Student: The target is a DUF2188 domain-containing protein from Comamonadaceae: MNKVKTTELSRPFGQFWPVSVLWEGDGALFPSEQSARWALRAIKRRLAEAGALAYHRGRLQVDPKKVAEIAHELAIEKARQRYSA

The starting nanobody, numbered sequentially, is: EVQLVESGGGLVQAGGSLGLSCSASGLNIGLNTMGWYRQAPGKQREFVARIRTFGRIKYADTVKGRFTISRDNAKNTVYLQMNSLKPEDTAVYYCSSLFALIEKYWGQGTLVTVSS

A model of the two together, with the target as the first chain:
Amino acid sequence: MNKVKTTELSRPFGQFWPVSVLWEGDGALFPSEQSARWALRAIKRRLAEAGALAYHRGRLQVDPKKVAEIAHELAIEKARQRYSA
Amino acid sequence: EVQLVESGGGLVQAGGSLGLSCSASGLNIGLNTMGWYRQAPGKQREFVARIRTFGRIKYADTVKGRFTISRDNAKNTVYLQMNSLKPEDTAVYYCSSLFALIEKYWGQGTLVTVSS
């Protein structure tokens, strides 16, 4: 059985990072894991279509720059819809 | 290439006000956590204020109520309005840009001197 190191699973795979990067640290995109996971559910289809999701060693990873861009776009879109008749 | 350029530093009397600007190029300030830090001679760099991509502003307790961070996404510029300045606010002020644990950038700093 091949050994799987926790540090290898947490390392980036190209532009793809473990989802926890979205809420960890002072530069985090979201204030908590809960808010990050809520945001991801709202934009997951868009992320998949943009190539912002990848499986690496059976775990889903994200392109955090595309997450930031697409989440920002959705926030703008929701504001337009709210104030459009 | 990413650049953060601070401006607006100078000499001001205690009780006065001063506005700092941080002009960014090579990144979108609306998609990054933007912040201000300061370093006085002989002291460690300390947090002053930050504004996150998706909402929250935070201030150090020592400046809360006196300083205001804001941003203009159209000009790609972050501001720090400093009111009721004290000699203890004398420091070099640095603009920062943070993207998760992945990228961190600093400006060159701008000196603020508050005289009594």

Tutor: All structures and binding outcomes here are computed predictions, not measurements.

Student: What happens with histidine in place of the binder's Thr33 and tyrosine in place of Leu101? The originals rest against the target's Gly27 and Glu24, respectively.

Tutor: The pair is predicted to destabilize the complex, and no reliable pose emerges. Either larger side chain might crowd this target loop.

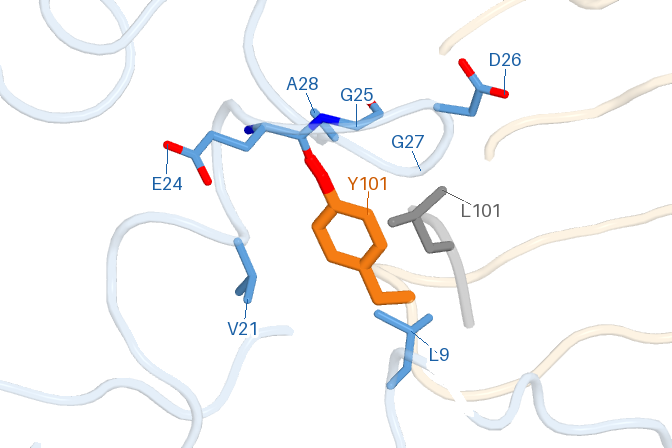
Tyrosine in place of Leu101 near Glu24, with the old side chain gray, the new one orange and target residues blue. Only one of the repeated predictions is pictured each time, with dashes for its possible hydrogen bonds; the text goes by what most predictions agree on, which may be fewer bonds.

Student: And tyrosine in place of Ile102, which nestles against the target's Trp17, Val21 and Pro64?

Tutor: The modelled interaction gets weaker, with no dependable placement. That nonpolar patch probably suits a compact side chain better than a ring bearing a hydroxyl.

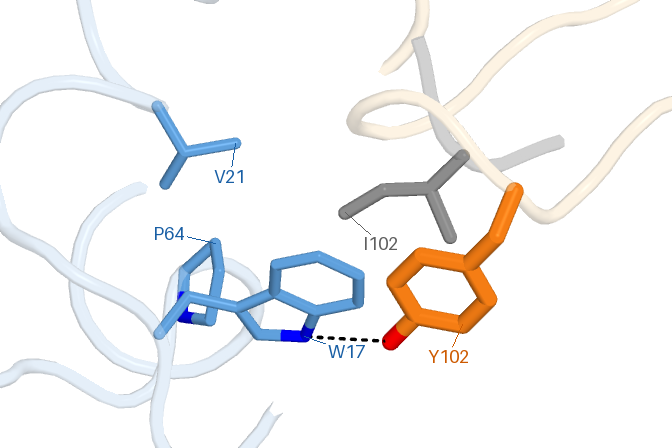
Tyrosine in place of Ile102, beside the target's Trp17, Val21 and Pro64.

Student: What about phenylalanine in place of Thr33, with serine in place of Ala100? Both meet the target's Gly27, Ala100 through a backbone-to-backbone hydrogen bond.

Tutor: This mutant is predicted to weaken binding, and its pose is uncertain. Space near Gly27 may be tight, though neither substitution can be singled out.

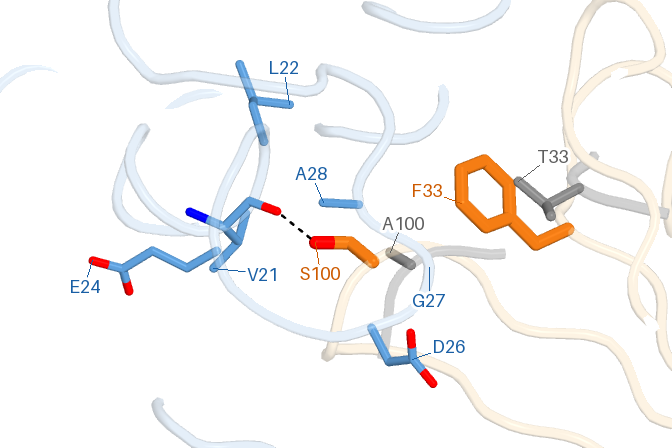
Phenylalanine in place of Thr33 and serine in place of Ala100, near the target's Asp26 and Gly27.

Student: Threonine in place of Ile57, a CDR2 residue with no lasting target contact?

Tutor: Predicted binding is essentially unchanged, so the starting design remains the incumbent. Threonine makes no consistent contact either, although the binder's Arg52 loses its hydrogen bond to the backbone of the target's Asp26.

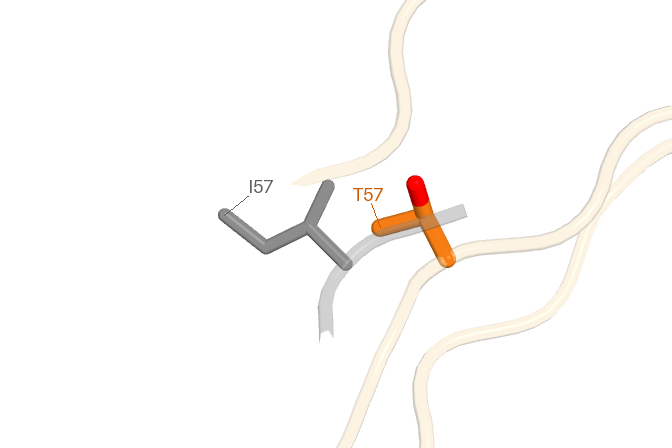
Threonine in place of Ile57, with no target residue close enough to draw.

Student: How about glycine in place of Phe54 and glutamate in place of Ile102? Phe54 lies against the target's Leu29, Phe30, Ala68, Ala71 and His72, and Ile102 covers the Trp17 patch.

Tutor: The modelled interaction gets much weaker, leaving no credible pose. Removing a ring and putting charge against a nonpolar surface could both be costly.

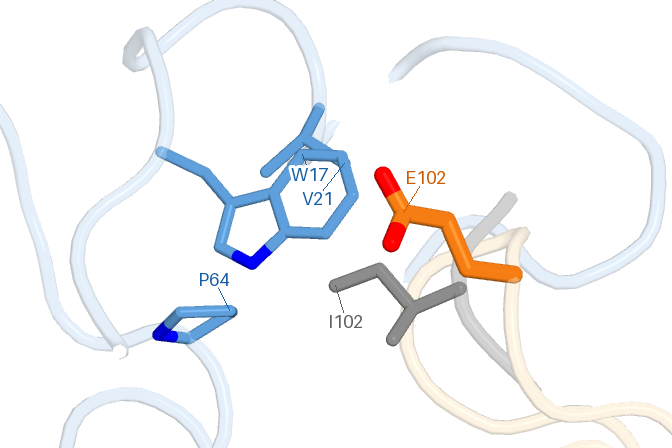
Glutamate in place of Ile102, laid onto the earlier design's pose beside the target's Trp17, Val21 and Pro64.

Student: Tryptophan in place of Arg50, which grazes the target's Asp26, and alanine in place of Leu101, which leans on its Glu24?

Tutor: Predicted stability stays about level, and the incumbent stands. Tryptophan finds no regular partner, while alanine brushes the target's Thr6, Leu9 and Val21. The binder's Arg52 loses its bond to Ala28, and Phe54 leaves Ala71 and His72, so those contacts seem dispensable here.

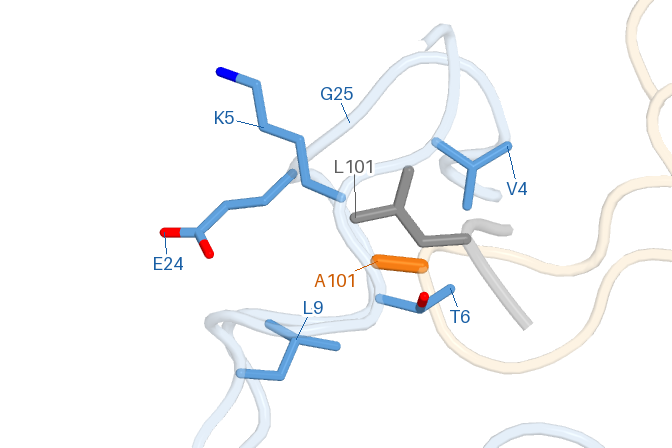
Alanine in place of Leu101, near the target's Thr6, Leu9 and Glu24.

Student: Alanine in place of Gly30, in CDR1, which has no stable contact with the target?

Tutor: That is predicted to strengthen binding, and this mutant becomes the incumbent. Alanine lightly touches the target's His72, and the binder's Arg50 now presses against Asp26. So slight a touch explains little; alanine may also steady the loop by restricting its backbone.

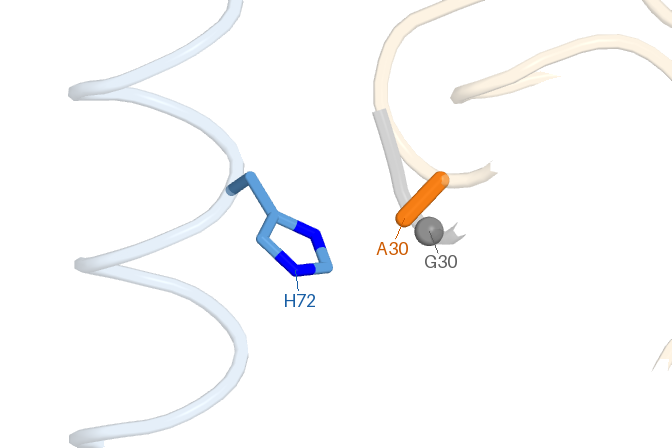
Alanine in place of Gly30, beside the target's His72.

Student: Valine in place of Phe99, with phenylalanine in place of Ile102? Phe99 sits against the target's Leu29, Pro64, Lys65 and Ala68, next to Ile102's nonpolar patch.

Tutor: The complex is predicted to be strongly destabilized, with no trustworthy pose. Both positions remain hydrophobic, which suggests that shape matters: valine may leave a gap, or phenylalanine may not fit.

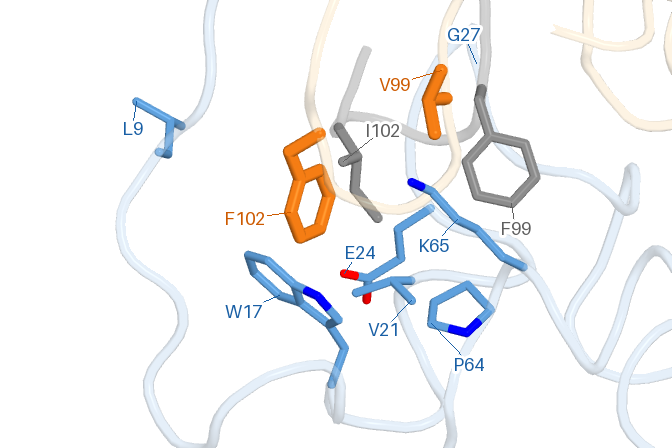
Valine in place of Phe99 and phenylalanine in place of Ile102, near the target's Trp17, Val21, Pro64 and Lys65.

Student: Proline in place of Ala100, the backbone partner of the target's Gly27, and arginine in place of Lys104, which skims target residues Lys3 to Thr6?

Tutor: The modelled interaction weakens. Arginine forms a salt bridge with the target's Asp26, and the binder's Thr33 bonds to the Ala28 backbone. But the Gly27 bond disappears, and the binder's Arg50 and Leu98 lose Asp26. Proline lacks an amide hydrogen, which may explain the missing bond.

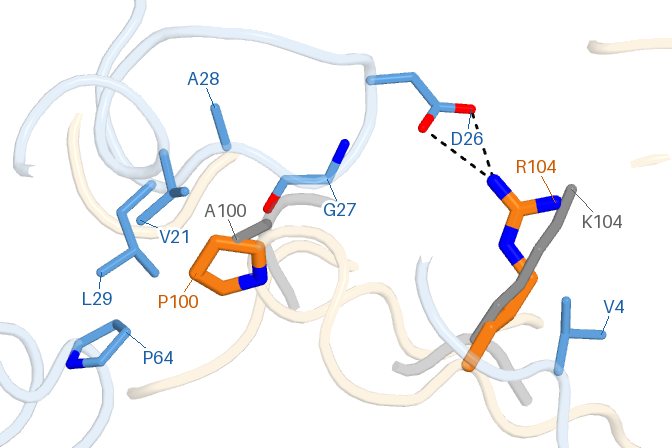
Proline in place of Ala100 and arginine in place of Lys104, near the target's Asp26, Gly27 and Ala28.

Student: Glutamate in place of Leu31, which lies against the target's Ala68, Glu69 and His72?

Tutor: Predicted binding weakens sharply, and the binder finds no convincing position. Glutamate probably gives up hydrophobic contact with that helix while bringing like charge close to Glu69.

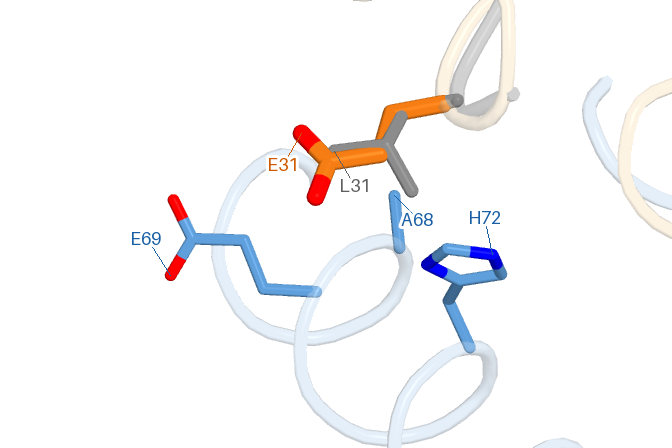
Glutamate in place of Leu31, beside the target's Ala68, Glu69 and His72.

Student: Tyrosine in place of Phe54, and lysine in place of Leu98? Phe54 spans the target's Leu29 loop and Ala68 helix, while Leu98 rests on its Asp26 and Gly27.

Tutor: Together they are predicted to stabilize the complex, giving a new incumbent that also keeps Ala30. Tyrosine lies on the target's Leu29, Phe30 and Pro31. Lysine forms a salt bridge with Asp26 as the binder's Arg50 loses its own. The binder's Thr53 gains a bond to the Leu29 backbone, while Thr33 leaves Gly27. Charge pairing plausibly helps, but the credit cannot be divided.

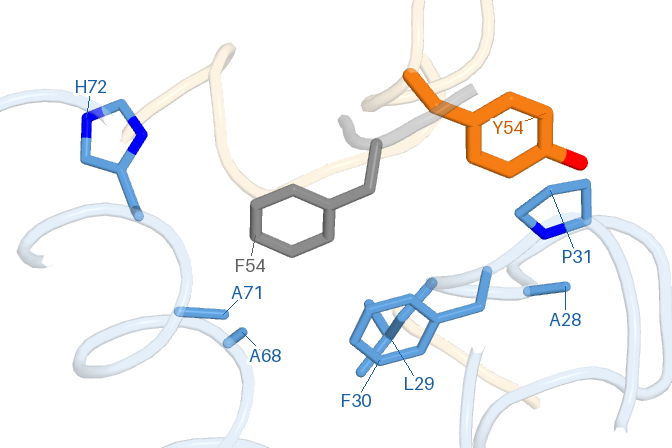
Tyrosine in place of Phe54, near the target's Leu29, Phe30 and Pro31.

Student: Aspartate in place of that Tyr54, and glutamate in place of Ile102, which now contacts the target's Trp17 and Pro64?

Tutor: The modelled interaction becomes far weaker, without a reliable pose. Both substitutions aim carboxylates at nonpolar surfaces, where shedding water is likely expensive.

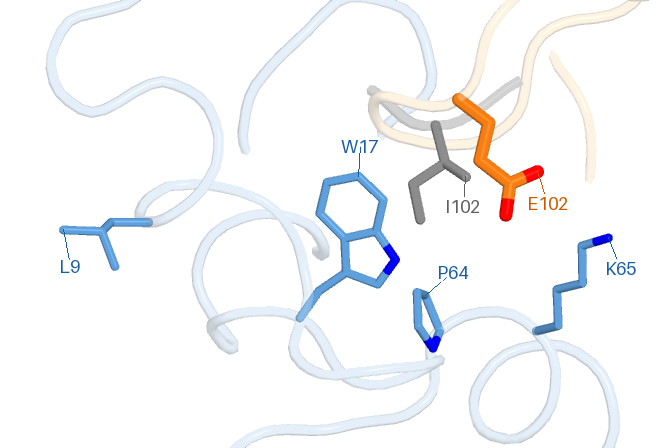
Glutamate in place of Ile102, near the target's Trp17, Pro64 and Lys65.

Student: Threonine in place of Tyr54, on the target's Leu29 to Pro31, and glutamine in place of Leu101, which only brushes target residues such as Glu24 and Gly25?

Tutor: This mutant is predicted to destabilize the complex. Glutamine meets Gly25 and bonds to the Asp26 backbone, but threonine makes no lasting contact. The binder's Arg52 trades its Asp26 backbone bond for a salt bridge, and Thr53 and Ala100 lose their backbone bonds. The new polar contacts apparently cannot cover those losses.

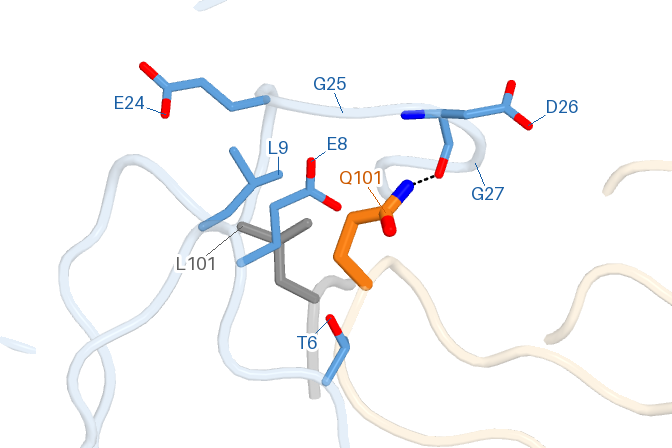
Glutamine in place of Leu101, near the target's Glu24, Gly25 and Asp26.

Student: Proline in place of Ala100 by itself, where the backbone bonds to the target's Gly27?

Tutor: A large drop in binding is predicted, and the pose becomes uncertain. As with the earlier proline mutant, the missing amide hydrogen or a constrained CDR3 probably disrupts the backbone pairing.

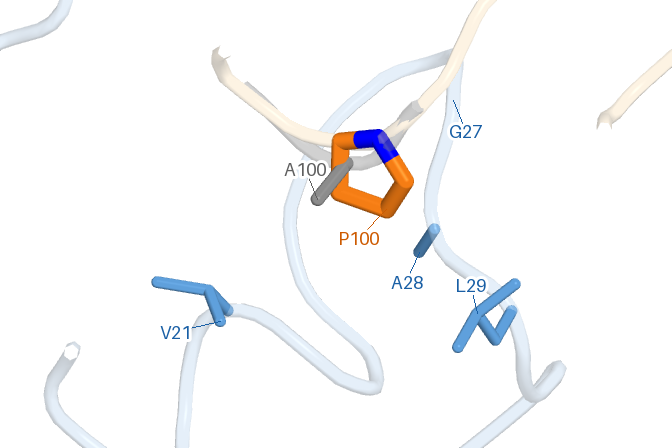
Proline in place of Ala100, near the target's Gly27 and Ala28.

Student: Histidine in place of Ala30, which grazes the target's His72, and asparagine in place of Arg52, which lies on its Asp26 and bonds to the Gly25 and Asp26 backbone?

Tutor: These are predicted to weaken binding greatly, and no dependable pose remains. Histidine may crowd the helix, or asparagine may be too short to reach the loop.

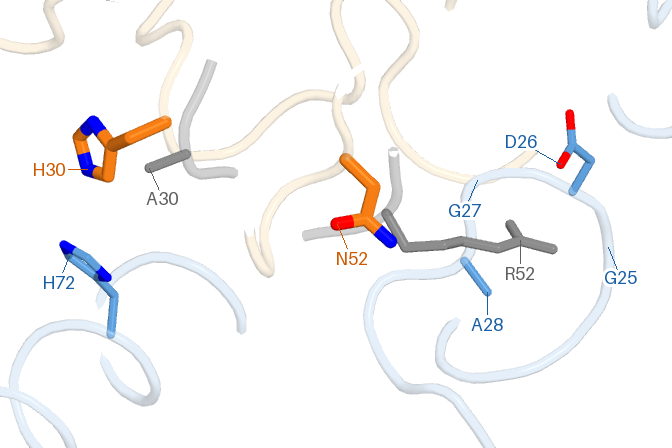
Histidine in place of Ala30 and asparagine in place of Arg52, near the target's His72, Gly25 and Asp26.

Student: Glutamine in place of that same Arg52, and valine in place of Thr53, which bonds to the backbone of the target's Leu29?

Tutor: The modelled interaction gets stronger, and both substitutions join the incumbent. Glutamine keeps the Asp26 backbone bond, while valine just brushes Ala28 and Leu29. The binder's Thr33 and Arg50 settle against Asp26, Arg50 regaining its salt bridge. A neutral glutamine may ease the crowding of positive charges there, though valine could contribute too.

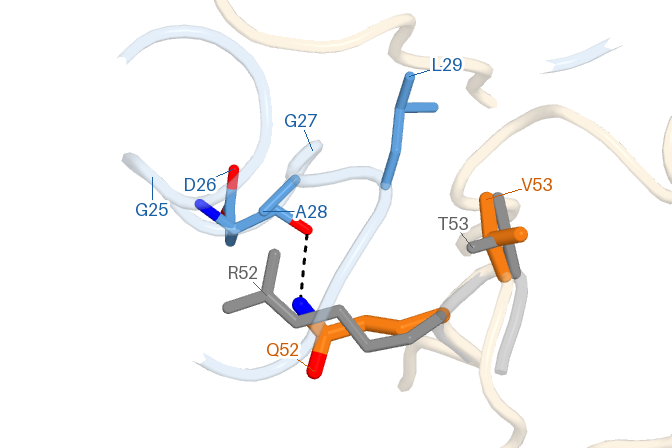
Glutamine in place of Arg52 and valine in place of Thr53, along the target's Gly25 to Leu29.

Student: Aspartate alone in place of Tyr54, whose ring covers the target's Leu29, Phe30 and Pro31?

Tutor: It is predicted to destabilize the complex severely. Aspartate holds no steady contact. The binder's Leu101 gains contact with Gly25, but Thr33 and Arg50 lose their packing on Asp26. The ring therefore seems to support the neighboring contacts as well as its own.

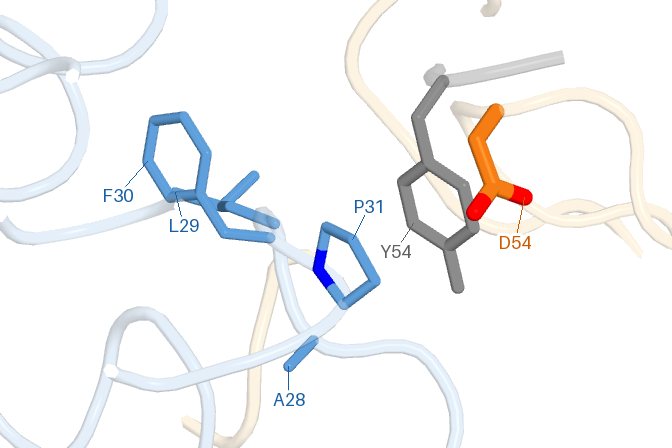
Aspartate in place of Tyr54, near the target's Leu29, Phe30 and Pro31.

Student: Which design comes out best overall?

Tutor: The incumbent carrying Ala30, Gln52, Val53, Tyr54 and Lys98. It is predicted to bind far more strongly than the start, with moderate confidence in its interface: EVQLVESGGGLVQAGGSLGLSCSASGLNIALNTMGWYRQAPGKQREFVARIQVYGRIKYADTVKGRFTISRDNAKNTVYLQMNSLKPEDTAVYYCSSKFALIEKYWGQGTLVTVSS

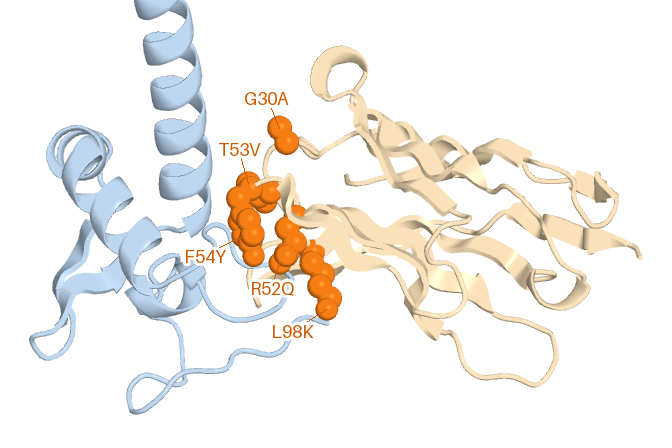
The final complex, with the target pale blue, the binder pale orange and the substituted side chains as orange spheres.

Student: So what does this target want from a binder?

Tutor: The predictions favor hydrophobic contacts surrounding a polar grip on the target's Asp26 and Gly27. On the binder, that means leucine at 31 against the Ala68 helix, an aromatic ring at 54 on Leu29 to Pro31, phenylalanine at 99 between Leu29 and the helix, and isoleucine at 102 on Trp17, Val21 and Pro64.

In the best model, the binder's Arg50 and Lys98 pair with Asp26, while Thr33 and Gln52 bond to its backbone. Ala100 bonds to Gly27, Glu103 pairs with the target's Lys65, and a small alanine suits position 30. Positions 57 and 101 look more forgiving.

The predictions argue against acidic side chains at 31 and 54, proline at 100 and tyrosine at 102. Glutamate or phenylalanine at 102, bulky rings at 30 or 33, and smaller residues at 54 or 99 also look unfavorable, though that evidence comes from paired substitutions.